# Reshaping a minibinder against a flavin-nucleotide-binding protein

Our target is a flavin-nucleotide-binding protein from Hyphomicrobiales. Its site spans several strands, a loop and neighboring helices, mixing nonpolar side chains with glutamines, acidic residues and an arginine.

The target's sequence: MFVREMSEHECLALVSSHRLGRLGCVKGDRPYVVPIYYAHAGQCLYSFSMPGQKIEWMRSNPHVCVQVDEFLDRHQWKSVVVHGQYQELPERGQWHQEHLHAWSALEAYPNWWEPGGLKPAPQEILATSPHLFYCLVIDEVTGRAAVAEG

Our starting binder, 94 residues long: NEKEEIRRAIREEYDELMRLLKKYLPEAYEKNRPVLEALVEIILADGEDSEAAYNAFAAIVFDILEKNAGQVTRKELAQMYLQFFRFLNAAAAQ

Nothing here is measured in a lab: structures and outcomes all come from computer prediction.

The binder's fourth helix lies along the strands, setting Phe85 among the target's Cys44, Leu89, Trp95 and Cys135. Its third helix meets the target from loop residue Arg92 through Trp95. Each candidate adds mutations to the best design so far, which we call the template.

## Tyr54 to Ala, Phe85 to Tyr

We begin with Tyr54 to Ala and Phe85 to Tyr, and the candidate ranks far worse. In helix three, alanine trades the target's Arg92 and Gly93 for Gln94. Tyr85 hydrogen-bonds to the target's Glu98 but leaves Cys44 and Leu89, and binder Glu51 loses its salt bridge to target Arg92. Either uncovering the loop or putting a hydroxyl in a largely nonpolar patch could be costly.

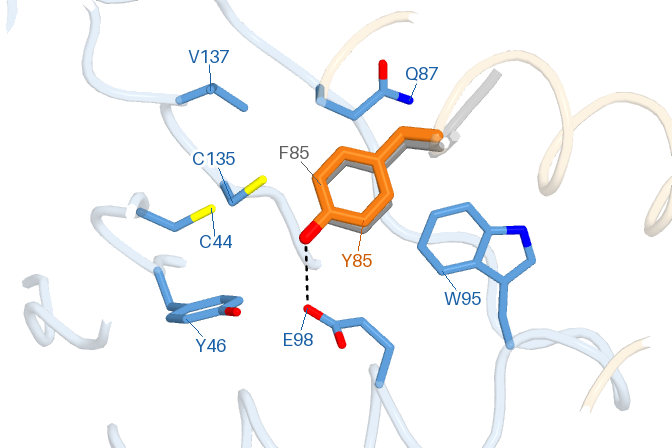
Phe85 to Tyr near target Trp95, Glu98 and Cys135, with the old side chain gray, the new one orange and target residues blue. Only one of the repeated predictions is pictured each time, with dashes for its possible hydrogen bonds; the text goes by what most predictions agree on, which may be fewer bonds.

## Arg74 to Tyr, Leu82 to Asn

Arg74 to Tyr with Leu82 to Asn is predicted to weaken binding sharply. In the template's fourth helix, Arg74 forms a salt bridge with the target's Glu8 and hydrogen-bonds to its Gln43, while Leu82 covers the target's Gln85, Gln87 and Val137. Polar asparagine may suit that valine poorly, but the candidate cannot be placed reliably.

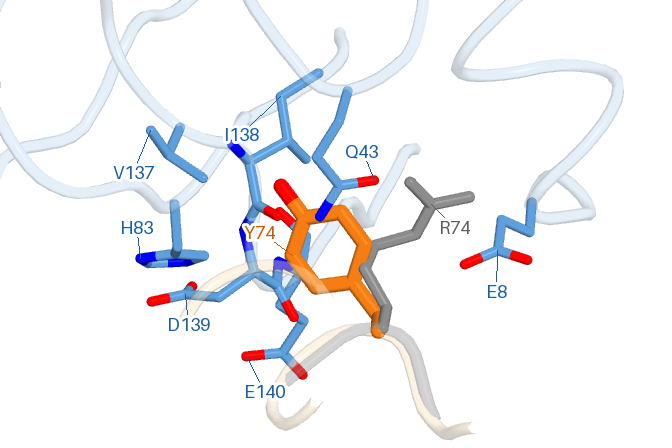
Arg74 to Tyr, overlaid on the template's pose, near target Glu8, Gln43 and Asp139.

## Asn55 to Leu, Arg74 to Gln

Changing Asn55 to Leu and Arg74 to Gln also ranks much worse. Asn55, in helix three, hydrogen-bonds to the backbone of target Gln94, which a leucine side chain cannot do. Glutamine lacks the charge for a salt bridge. With the new arrangement uncertain, these remain possible explanations.

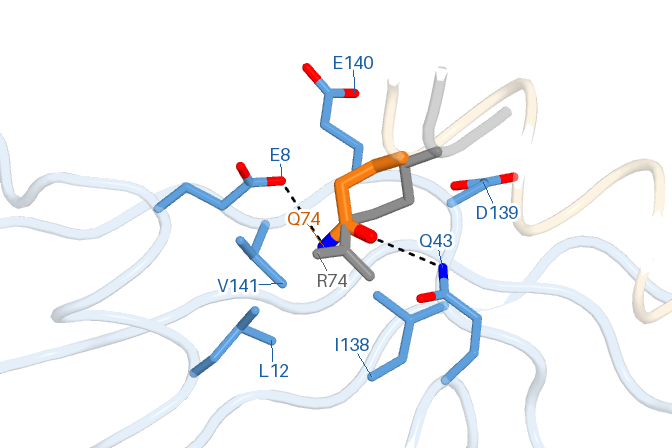
Arg74 to Gln beside target Glu8, Gln43 and Asp139.

## Ala78 to His, Leu82 to Tyr

With Ala78 to His and Leu82 to Tyr, predicted binding weakens greatly. The original residues sit a helical turn apart, against the target's Asp139 and Val137 respectively. Rings here may crowd the strands, though we have no dependable structure to check.

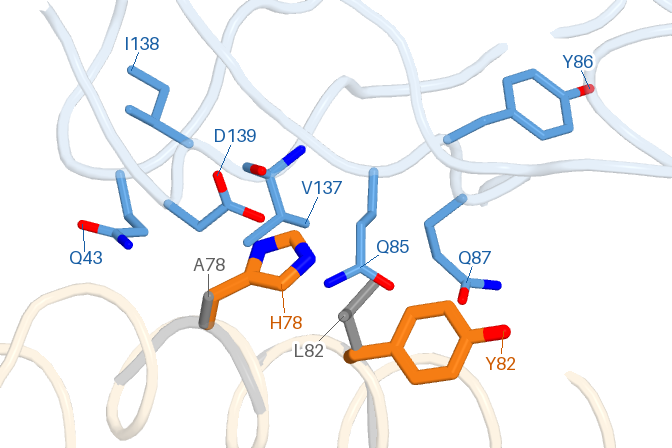
Ala78 to His and Leu82 to Tyr, overlaid on the template's pose, near target Gln85, Val137 and Asp139.

## Tyr54 to Ser, Arg74 to Ser

Next come Tyr54 to Ser and Arg74 to Ser, which rank far worse. Ser54 makes no lasting contact where tyrosine covered the loop. Ser74 reaches the target's Glu8 through a hydrogen bond in place of the salt bridge. The binder's Glu51 also loses its salt bridge and Asn55 its hydrogen bond, suggesting that helix three loosens.

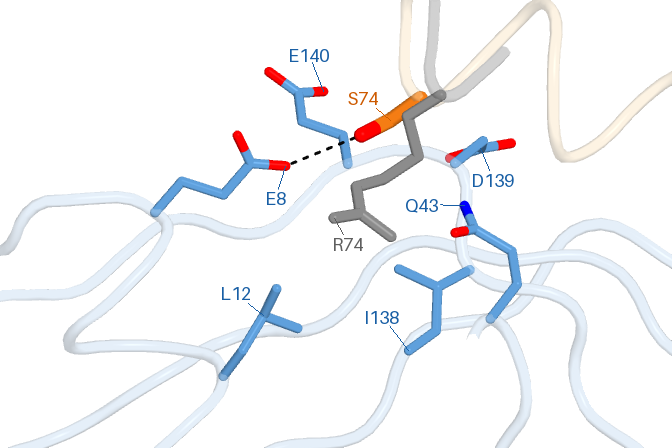
Arg74 to Ser with target Glu8 and Gln43.

## Leu77 to Tyr, Ala78 to Val

Leu77 to Tyr plus Ala78 to Val is predicted to weaken binding severely. In the template, these helix-four neighbors rest against the target's Gln43 and Asp139. Both mutations add bulk, and valine favors helices less than alanine does. Either could matter, but the prediction settles on no clear placement.

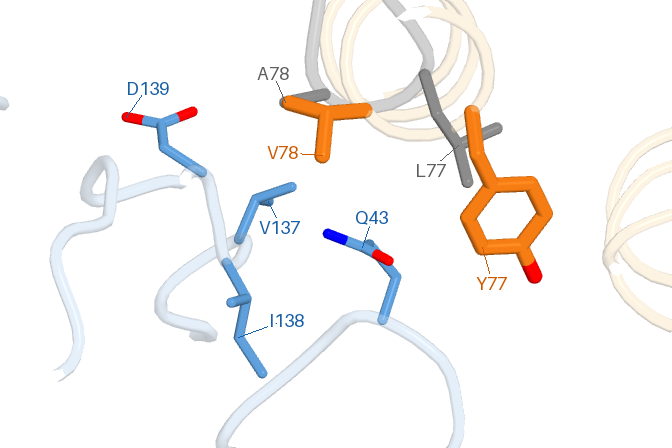
Leu77 to Tyr and Ala78 to Val near target Gln43 and Asp139.

## Ala78 to Asn, Asn89 to Leu

The candidate carrying Ala78 to Asn and Asn89 to Leu ranks much worse. Asn78 leaves the target's Asp139 for Val137 and a hydrogen bond to the Ile138 backbone. Farther along helix four, Leu89 keeps touching target Pro90 but gives up the hydrogen bond to the target's Glu88 backbone. Binder Arg74 also loses its backbone bond to target Gln43. Notice that gaining a hydrogen bond need not improve the whole interface.

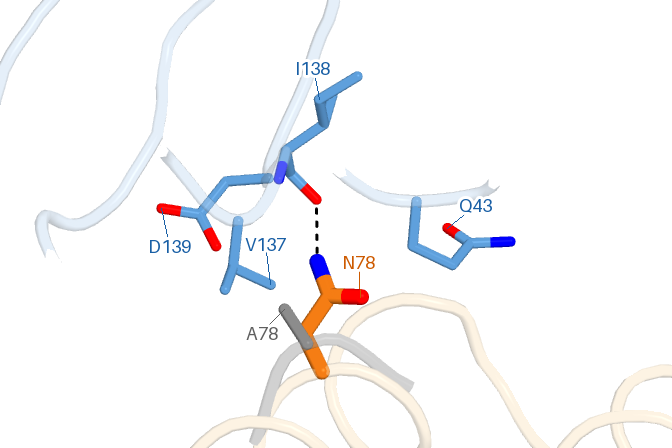
Ala78 to Asn beside target Val137, Ile138 and Asp139.

## Ala58 to Tyr, Arg74 to Asn

Predicted binding weakens steeply with Ala58 to Tyr and Arg74 to Asn. Ala58, in helix three, touches the target's Trp95, where tyrosine might not fit, and neutral asparagine cannot keep the salt bridge to target Glu8. The new contacts are too uncertain to test either idea.

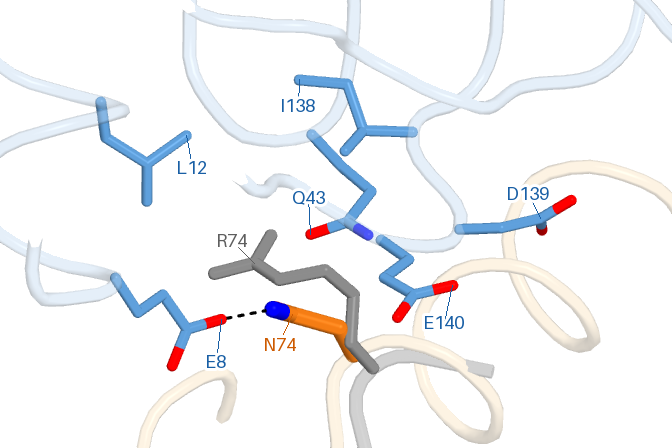
Arg74 to Asn near target Glu8, Gln43 and Asp139.

## Ala78 to Tyr, Leu88 to Phe

Ala78 to Tyr and Leu88 to Phe together rank far worse. In the template, Ala78 meets target Asp139, and Leu88, late in helix four, leans on the target's Pro90 and Trp95. No reliable complex emerges. Every enlargement of Ala78 so far accompanies a large setback, which suggests limited room, although each comes with another mutation.

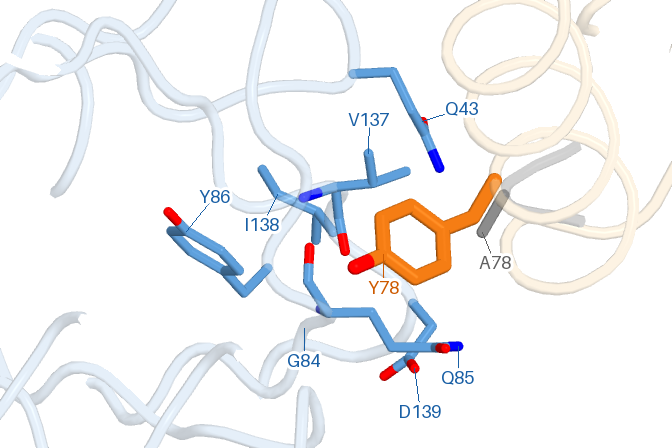
Ala78 to Tyr, overlaid on the template's pose, near target Gln85, Val137 and Asp139.

## Leu88 to Lys, Asn89 to His

Now take Leu88 to Lys and Asn89 to His: binding is predicted to weaken greatly. Lysine brings charge to a nonpolar contact with the target's Pro90 and Trp95, and histidine may not reproduce asparagine's bond to the target backbone. We infer this from the template, since the candidate's position is unresolved.

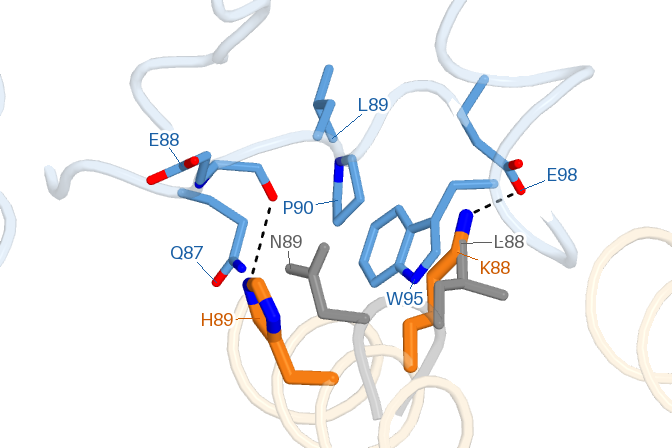
Leu88 to Lys and Asn89 to His near target Glu88, Pro90 and Trp95.

## Arg74 to Leu, Tyr81 to Thr

Arg74 to Leu with Tyr81 to Thr ranks better. Leu74 gives up the salt bridge, yet lies against the target's Glu8, Asp139 and Glu140 and keeps its backbone hydrogen bond to target Gln43. Thr81, also in helix four, retains the target's Gln43 and adds Val137.

So the salt bridge is dispensable here. Leucine may fit against the carbon portions of the acidic side chains, or the smaller threonine may let the helix settle more snugly. We cannot divide the credit, and both mutations enter the template.

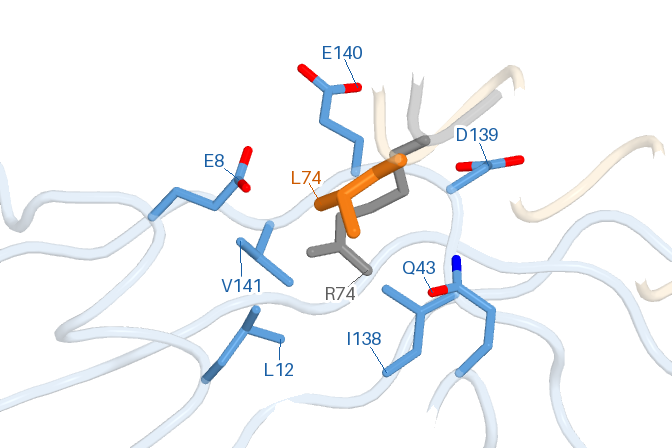
Arg74 to Leu among target Glu8, Asp139 and Glu140.

## Phe62 to Leu, Leu82 to Val

Against this new template, Phe62 to Leu and Leu82 to Val rank far worse. The template's Phe62, in helix three, contacts target Trp95 and His99, while its Leu82 covers target Gln85 and Val137. Both replacements are nonpolar but smaller, so reach may matter, though we lack a trustworthy model of the complex.

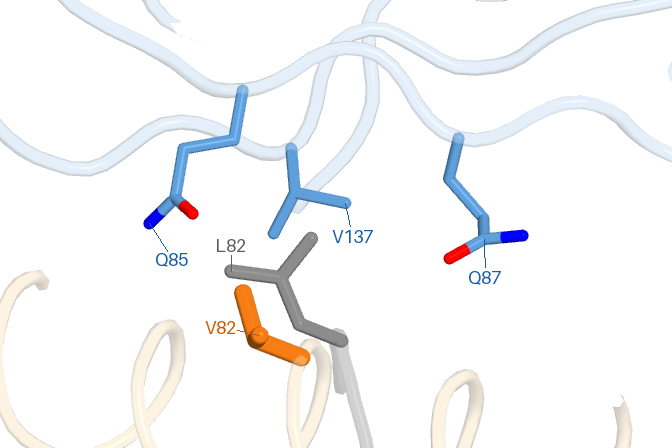
Leu82 to Val beside target Gln85, Gln87 and Val137.

## Asn55 to Lys, Leu74 to Val

Asn55 to Lys and Leu74 to Val are predicted to weaken binding sharply. Lys55 gains a salt bridge to the target's Glu98 but drops the bond to its Gln94 backbone. Val74 trades target Glu140 for Ile138. The binder's Tyr54 and Ala58 also lose target Trp95, and binder Lys75 loses target Asp139. These scattered losses may outweigh the new charge pair.

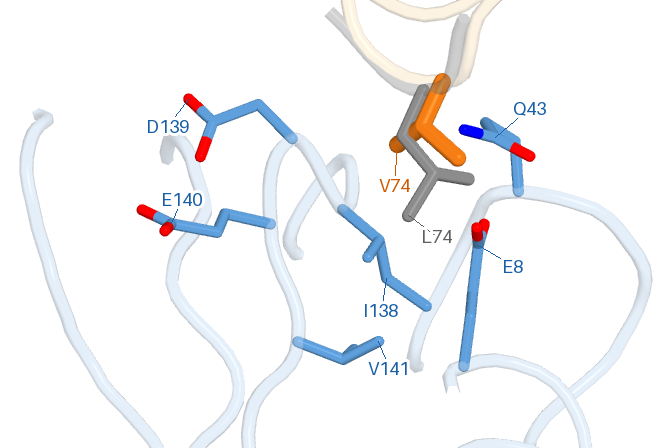
Leu74 to Val with target Glu8, Ile138 and Asp139.

## Phe62 to Tyr, Ala92 to Val

When we change Phe62 to Tyr and Ala92 to Val, the candidate ranks worse. Tyr62 no longer holds the target's Trp95 or His99, perhaps because its hydroxyl fits poorly. Near the binder's end, Val92 keeps contact with target Arg92 and adds a backbone hydrogen bond to it. However, binder Glu51 loses its bonds to that loop, and binder Tyr54 leaves target Gly93.

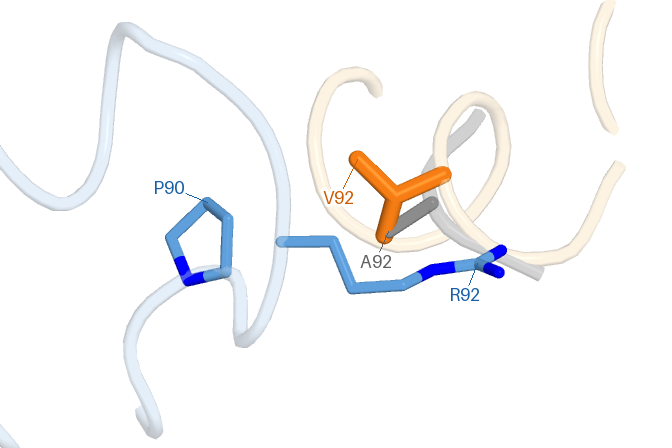
Ala92 to Val next to target Pro90 and Arg92.

## Glu51 to Asp, Leu77 to Ala

Glu51 to Asp plus Leu77 to Ala is predicted to strengthen binding. In helix three, the shorter Asp51 keeps the salt bridge to the target's Arg92 but loses the hydrogen bond to its Gly93 backbone. Ala77 still touches target Gln43. Elsewhere, binder Tyr54 and Ala58 part from target Trp95, and binder Phe85 from target Val137. The contacts do not explain the gain. Both mutations join the template.

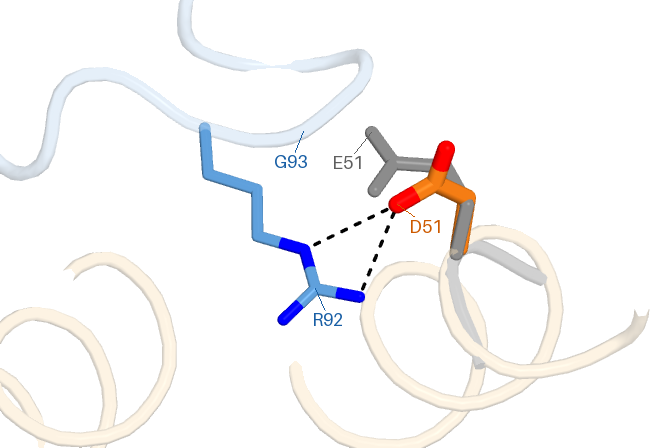
Glu51 to Asp beside target Arg92 and Gly93.

## Ser50 to Ala, Tyr54 to Phe

With Ser50 to Ala and Tyr54 to Phe, the design ranks worse. Each mutation removes a hydroxyl from helix three. Ser50 hydrogen-bonds to target Arg92, whereas alanine only grazes it. Phe54 keeps that arginine but exchanges the target's Gly93 for Pro90 and Trp95. Binder Asp46 gains a salt bridge to the same arginine, apparently without making up the difference.

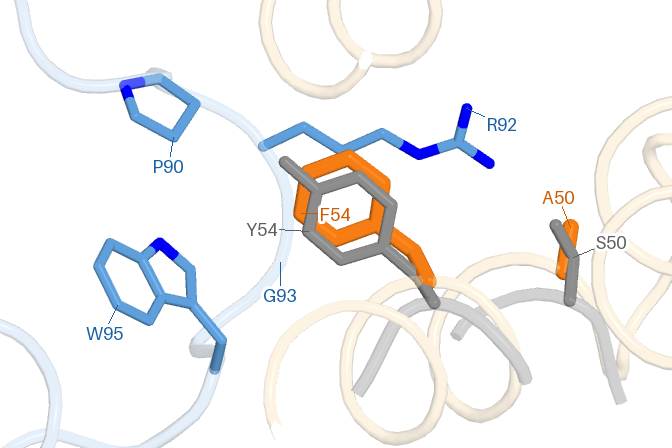
Ser50 to Ala and Tyr54 to Phe near target Pro90, Arg92, Gly93 and Trp95.

## What this target wants

The best design carries Glu51 to Asp, Arg74 to Leu, Leu77 to Ala and Tyr81 to Thr. It ranks better than the start, and its interface is confidently predicted.

Its sequence: NEKEEIRRAIREEYDELMRLLKKYLPEAYEKNRPVLEALVEIILADGEDSDAAYNAFAAIVFDILEKNAGQVTLKEAAQMTLQFFRFLNAAAAQ

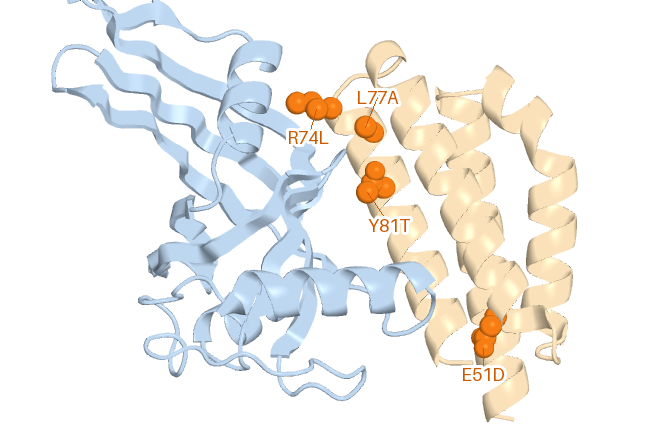
The final complex, with the target pale blue, the binder pale orange and side chains that differ from the start as orange spheres.

Because the mutations come in pairs, our advice on single positions is inference. Along binder helix four, the predictions favor Phe85 in the patch around target Trp95, Leu82 against target Val137 and Leu88 against target Pro90. They favor Leu74 beside the acidic residues, compact side chains at 77, 78 and 81, and Asn89 bonding to the target backbone.

On helix three, they favor a hydrogen-bonding Ser50, an acidic Asp51 and an aromatic Tyr54 around target Arg92, with Asn55 bonding to the backbone of target Gln94 and Phe62 meeting target Trp95.

In the binder, the predictions argue against enlarging Ala78, replacing Leu82, adding hydroxyls to Phe62 or Phe85, charging position 88, or giving up the asparagines that hold the target's backbone.